Reading side-chain replacements in a nanobody against a corrinoid protein domain

On a helical surface where methionines and aromatic rings lie beside charged groups, a binder faces a problem of mixed chemistry. Covering nonpolar atoms is favorable, but stripping water from their polar neighbors has a cost. The B12-binding N-terminal domain of dimethylamine corrinoid protein 2 from Methanosarcina acetivorans presents such a surface.

The target sequence is: MASKEELLQELSDAIVSCKKDRVIAAVEKAKEVMEPAEIIEKGLAAGMNQVGTLFERGKLFLPHVMMAADSMTAGVNILEAEMPAGTETKK

The starting nanobody is: QVQLVESGGGLVQPGGSLRLSCAASGFRSLGMRILYMGWFRQAPGQGLEAVAARDIRHGRTYYADSVKGRFTISRDNSKNTLYLQMNSLRAEDTAVYYCAAVGILRSRFPVWGKYWGQGTLVTVSS

Predicted structure:
Amino acid sequence: MASKEELLQELSDAIVSCKKDRVIAAVEKAKEVMEPAEIIEKGLAAGMNQVGTLFERGKLFLPHVMMAADSMTAGVNILEAEMPAGTETKK
Amino acid sequence: QVQLVESGGGLVQPGGSLRLSCAASGFRSLGMRILYMGWFRQAPGQGLEAVAARDIRHGRTYYADSVKGRFTISRDNSKNTLYLQMNSLRAEDTAVYYCAAVGILRSRFPVWGKYWGQGTLVTVSS
Repeated sequence: MASKEELLQELSDAIVSCKKDRVIAAVEKAKEVMEPAEIIEKGLAAGMNQVGTLFERGKLFLPHVMMAADSMTAGVNILEAEMPAGTETKK
Repeated sequence: QVQLVESGGGLVQPGGSLRLSCAASGFRSLGMRILYMGWFRQAPGQGLEAVAARDIRHGRTYYADSVKGRFTISRDNSKNTLYLQMNSLRAEDTAVYYCAAVGILRSRFPVWGKYWGQGTLVTVSS
């Protein structure tokens, strides 16, 4: 059984790889053991921050950043589809 | 809605200069924070080439080797406008130039999105 730390690292690695299917698979696994917010903020967003660091260092260029953003959007869409939307209405 | 609108393209002779502008709008009303902006180009019969980019947070810039020393990317923060100053233009710089942006839309979750302008034609011809 993959640990929480291993799943978070895979989420991050999947984002950096820009492989949308890999991100989707990582999200499907992670949602069984973590809340959506944790998956997004500690896994997917961590990957996007690493992409940003690599861009800063000249290891990546803007096309890679854009593909990573597409991959994150795909992962987030899965999580949003499984969350109750009506519980966060205006107060 | 998010919109990027390019301007400043046209016909210029080799060795000449042009300044492209990209006006960004609609980002604030959607709660979006722009992180990167840049320019891409597509010459006739060619694929899309990344030309220059700017990290908005840190101000760092990036240039394709083919344009280093000739092109300068800059931004006017007060007007949400990105510029590309193109000097010492060559025939091979002829292309449609596209502005692009990457940002975070903060709704239920922070979601990264990408946006493109319509393009502006630059023709370098003697």

All structures and outcomes here are computed rather than measured, and reflect how a structure prediction model rates each variant's interface. Numbering runs sequentially along each chain and follows no antibody scheme. Each step alters the running best, initially the starting nanobody, and is compared with it. Replacements are carried forward only when the variant ranks higher.

Step 1 combines F109G and V111Y in the binder's third binding loop, CDR3, and the variant ranks lower. One replacement removes an aromatic ring and the other adds one. Neither design is placed reliably on the target, so contacts cannot explain the result.

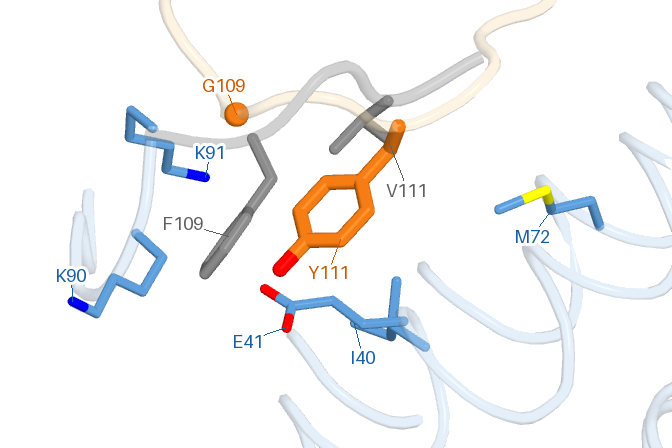
F109G and V111Y near target I40, E41 and M72, with the old binder laid onto the new pose, old side chains in gray, new ones in orange and target residues in blue. The close-ups each come from a single predicted structure, whose polar contacts are dashed; some don't hold up in repeat predictions, and the text doesn't count them.

Step 2 makes Y36F in CDR1, and predicted affinity is lower. Only a hydroxyl group is removed, which suggests that it is useful, although the binding geometry is too uncertain to identify a partner.

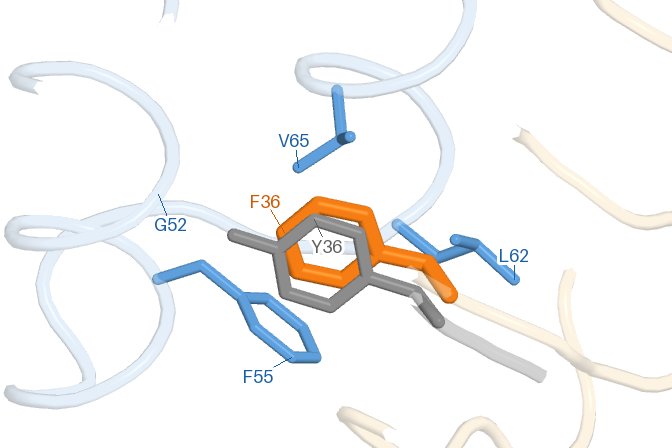
Y36F beside target G52, F55, L62 and V65.

In step 3, R108F in CDR3 gives a poorer predicted binder. A flexible, positive side chain becomes a neutral aromatic one, with no dependable model of the complex on either side of the change.

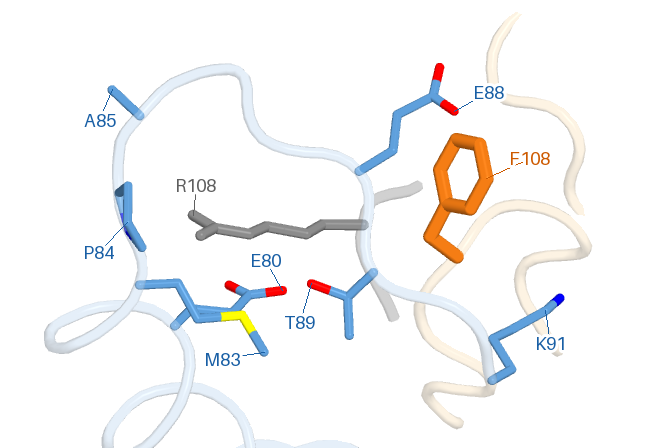
R108F near target E80, M83 and E88.

Step 4 tries Y36N, which is predicted to bind more weakly. Asparagine can form hydrogen bonds but lacks the ring. Together with Y36F, this hints that both features of tyrosine matter, though the orientation remains unresolved.

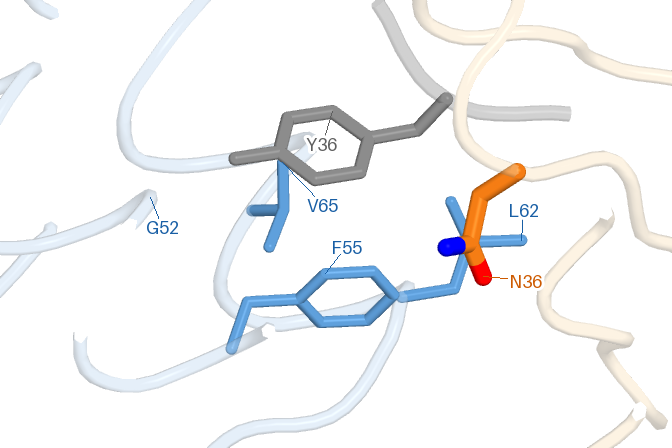
Y36N beside target G52, F55, L62 and V65.

Step 5, R108G, ranks lower. Both replacements at this position remove a positive charge, a possible common cause that the uncertain structures cannot confirm.

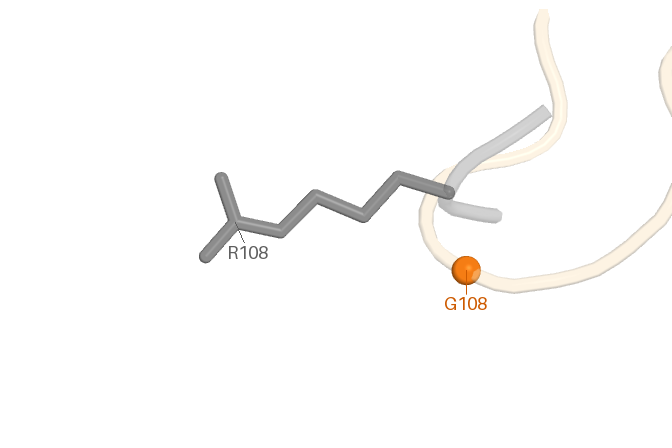
R108G, with the old binder laid onto the new pose and no target residue close enough to draw.

Step 6 makes D55S in CDR2, and the variant is predicted to bind far more tightly. The nanobody now takes a well-defined position, in which its S55 rests against target F55 and hydrogen-bonds to target E56. An aspartate here would put negative charge beside that glutamate, so serine plausibly exchanges repulsion for a hydrogen bond. D55S enters the running best.

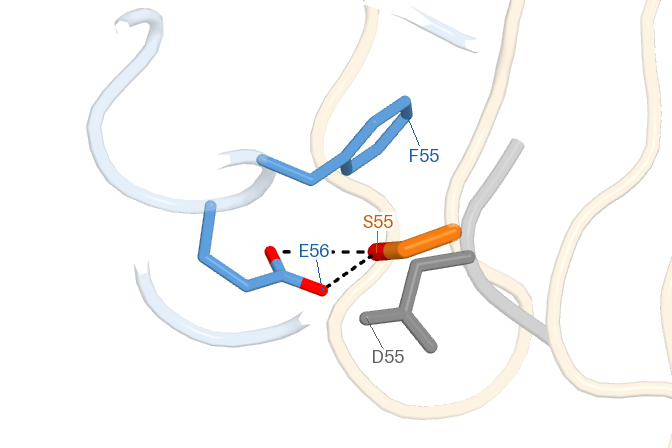
D55S beside target F55 and E56.

With Y36M in step 7, predicted affinity is much lower. The tyrosine lies against target F55 and V65, whereas the methionine variant has no reliable placement. A flexible chain probably fits these nonpolar neighbors less well than a flat ring, although the earlier Y36F result suggests that a ring alone is insufficient.

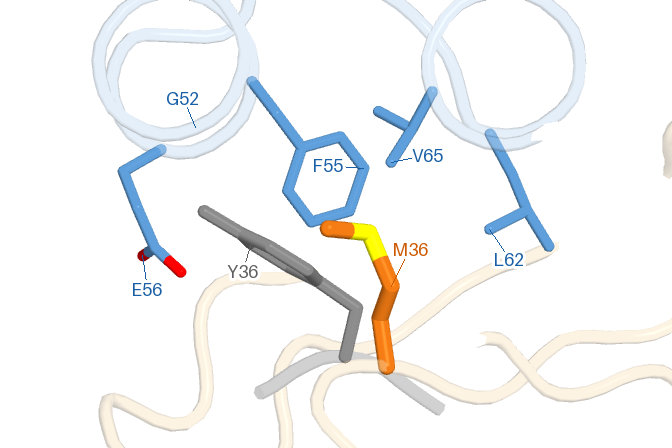
Y36M near target F55, E56, L62 and V65.

Step 8 introduces W112M in CDR3, giving a far poorer predicted binder. The tryptophan covers target M48 and M72, and without it the arrangement of the complex becomes uncertain. Methionines mold well around an aromatic face, which a further methionine cannot supply.

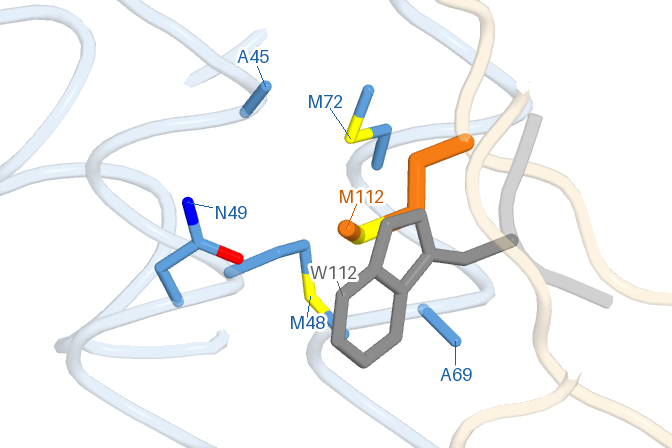
W112M among target A45, M48, A69 and M72.

Step 9 tries W112L, and it too ranks far lower. The tryptophan's contact with target M48 and M72 again gives way to an unresolved complex. Since leucine and methionine are both nonpolar, the site appears to need the size or shape of the indole ring as well.

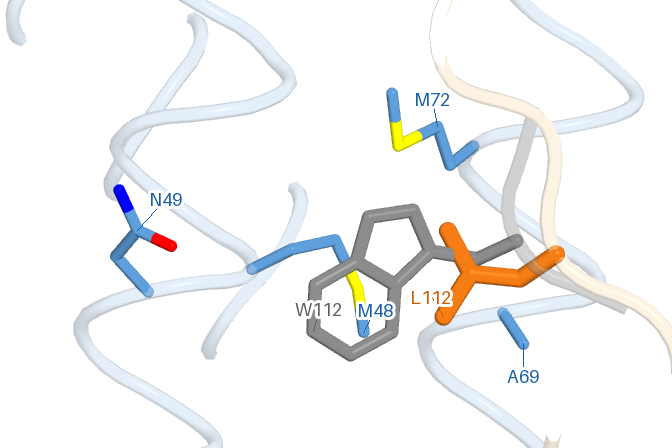
W112L among target M48, N49, A69 and M72.

In step 10, F109G alone makes the nanobody much less likely to bind, by the model. The phenylalanine sits against target A37, I40 and M83, while the glycine variant cannot be positioned with confidence. Removing the side chain presumably uncovers this hydrophobic patch and may also loosen CDR3.

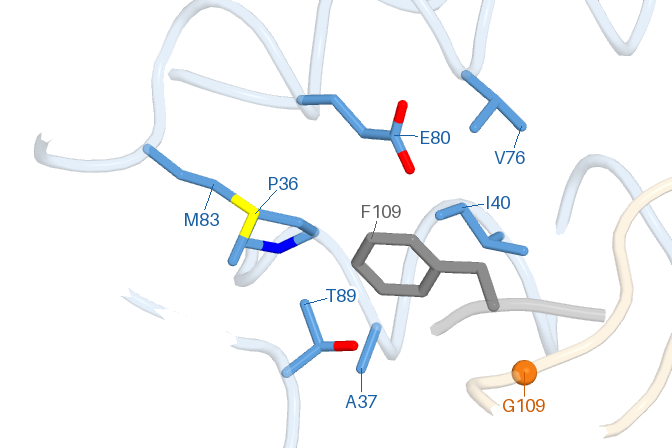
F109G laid onto the earlier design's pose, near target A37, I40 and M83.

Step 11 makes V102I in CDR3, and the variant is predicted to bind more weakly. Both side chains touch target V65 and M66, but binder A100 loses its contact with target M66. The extra carbon may crowd a space that valine already fills.

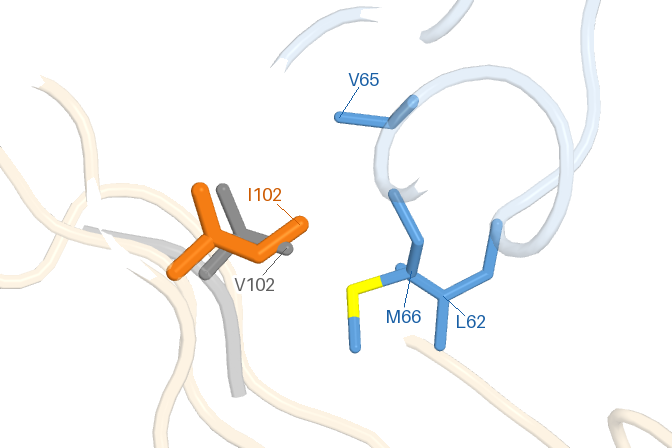
V102I beside target L62, V65 and M66.

Step 12, R60N in CDR2, leaves predicted affinity about the same. Arginine lies along target E56 and hydrogen-bonds to its backbone. Asparagine also forms a hydrogen bond with that residue, which may be why it serves about as well without a charge. The running best keeps R60.

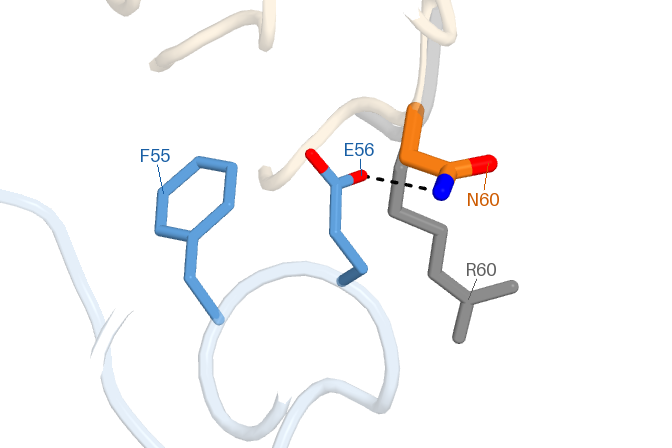
R60N beside target F55 and E56.

Step 13 makes A53M in CDR2, and the variant ranks far lower. The alanine's methyl group meets target L62, but with methionine the model finds no trustworthy arrangement. The proteins probably approach too closely here to admit a long side chain, even a nonpolar one.

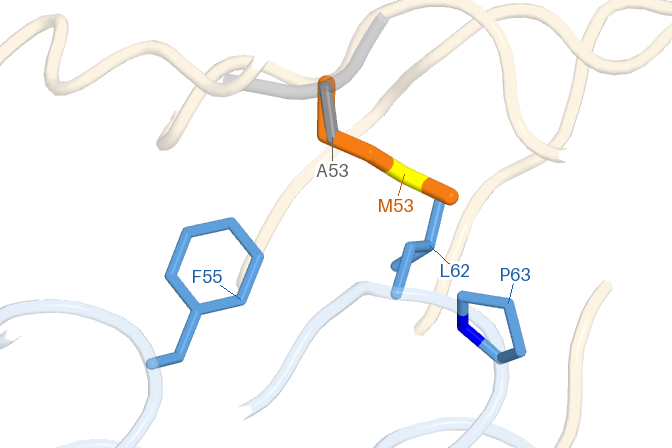
A53M laid onto the earlier design's pose, near target F55, L62 and P63.

Step 14 pairs R108N with W112I, and predicted affinity is much lower. Beforehand, binder R108 forms a salt bridge with target E88 and binder W112 covers target M48 and M72. Afterward, the interface is undefined. The earlier tryptophan replacements suggest that W112I could suffice for the loss, but the effects are not separated here.

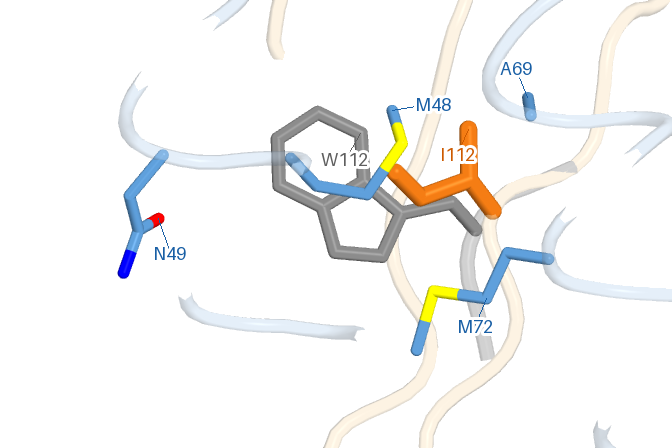
W112I laid onto the earlier design's pose, among target M48, N49, A69 and M72.

In step 15, M37L in CDR1 and F109L together give a far poorer predicted binder. Binder M37 only grazes target L62, whereas binder F109 engages target A37, I40 and M83. The variant has no dependable orientation. Loss of the ring is a plausible cause, consistent with F109G, but M37L could also disturb the nanobody's own packing.

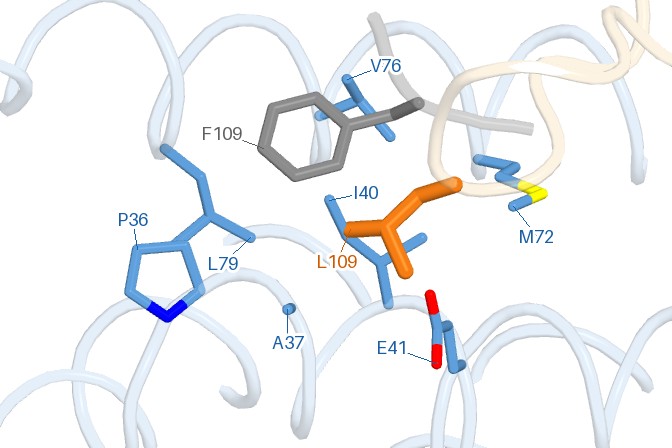
F109L laid onto the earlier design's pose, near target A37, I40 and V76.

Step 16 makes Y62L in CDR2, and the variant is predicted to bind much more tightly. The tyrosine hydrogen-bonds to the target backbone at F55, E56 and G58. Leucine gives up those bonds but keeps the contacts with target F55, G58 and F61, and binder A50 and A53 now reach target F61 too. The smaller side chain may let this target loop settle closer, with better packing outweighing the lost bonds. Y62L joins D55S in the running best.

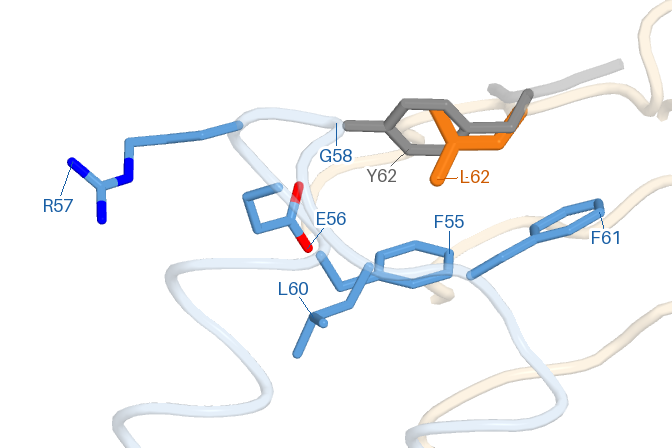
Y62L beside target F55, E56, G58 and F61.

Step 17 combines S55I and W112F, and the variant ranks far lower. In the running best, binder S55 hydrogen-bonds to target E56, and binder W112 spans target A45, M48, A69 and M72. Isoleucine's side chain cannot make that bond, and phenylalanine offers a smaller face. Either change, or both, could explain why the complex is no longer well defined.

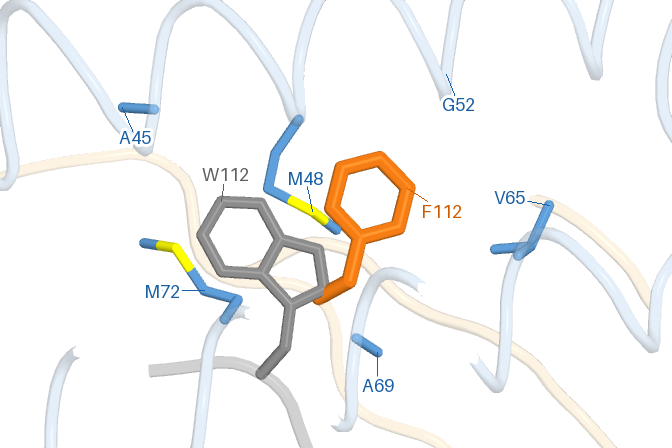
W112F among target A45, M48, A69 and M72.

Step 18 makes G103A and L105F in CDR3, and predicted affinity is higher. Neither position touches the target consistently before or after, and binder A100 loses its contact with target M66, so the contacts do not explain the gain. An effect on loop shape is possible, but neither replacement can be credited alone. Both are carried forward.

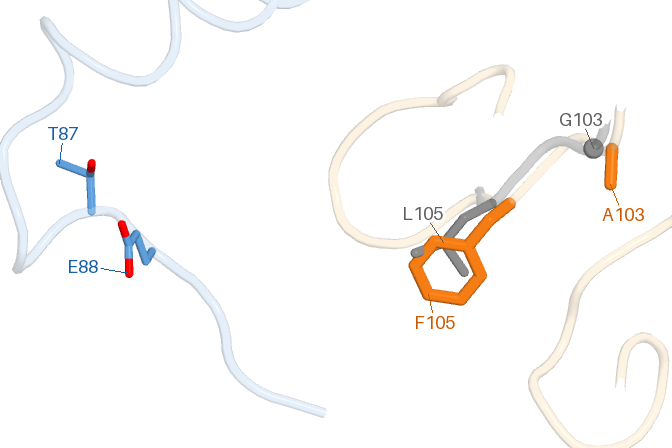
G103A and L105F, with target T87 and E88.

Step 19 tries R60L, which is predicted to bind more weakly. Leucine still touches target F55 and E56 but loses arginine's hydrogen bond to the E56 backbone. A new bond from binder H58 to target E56 apparently does not compensate. Because asparagine is tolerated, hydrogen bonding seems to matter more than charge at binder position 60.

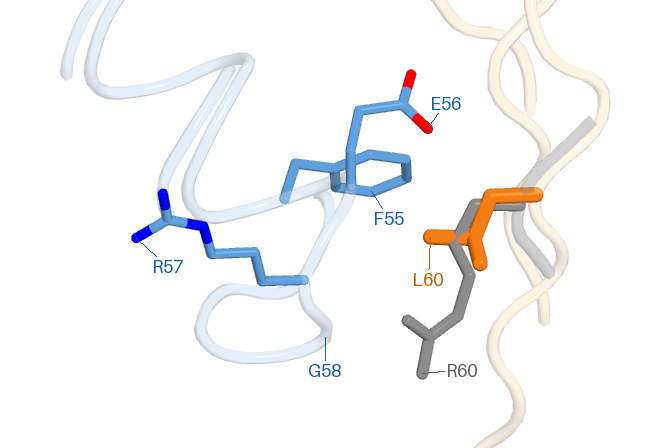
R60L beside target F55, E56, R57 and G58.

The best design of the series carries D55S, Y62L, G103A and L105F. It ranks far higher than the start, and its interface is predicted with confidence.

Its sequence is: QVQLVESGGGLVQPGGSLRLSCAASGFRSLGMRILYMGWFRQAPGQGLEAVAARSIRHGRTLYADSVKGRFTISRDNSKNTLYLQMNSLRAEDTAVYYCAAVAIFRSRFPVWGKYWGQGTLVTVSS

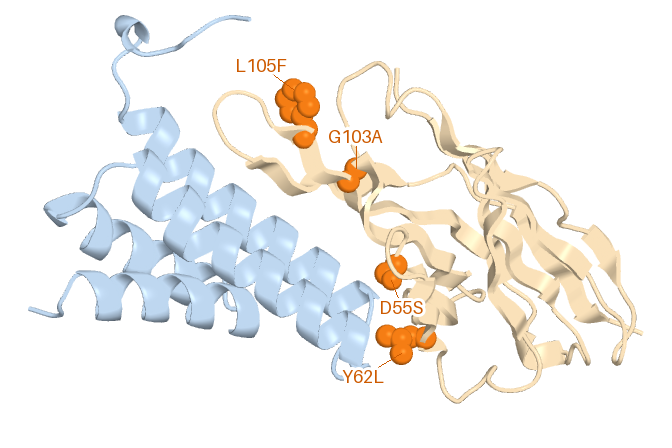
The whole final complex, with the target in pale blue, the binder in pale orange and side chains that differ from the start as orange spheres.

Against this target, the predictions favor large aromatic side chains over the nonpolar helical patches. Binder W112 covers target A45, M48, A69 and M72, binder F109 meets target A37, I40 and M83, and binder Y36 lies against target F55 and V65. The nanobody's framework residues F40 and W116 add contact with target M66, while its R106 and K114 form salt bridges with target E41 and D70, respectively, although no step tests these four positions.

Along the target stretch from F55 to M66, the predictions otherwise favor compact side chains: alanine at binder position 53, leucine at 62 and valine at 102. Beside target E56 they favor a small, neutral hydrogen-bonding residue at binder position 55 and a hydrogen-bond donor at 60. Binder A103 and F105 are favored as a pair, for reasons the contacts leave open. The choices to avoid, by the model, are a negative charge next to target E56, a purely nonpolar side chain at binder position 60, extra bulk at 53 or 102, and smaller substitutes for the aromatic residues at 36, 109 and 112.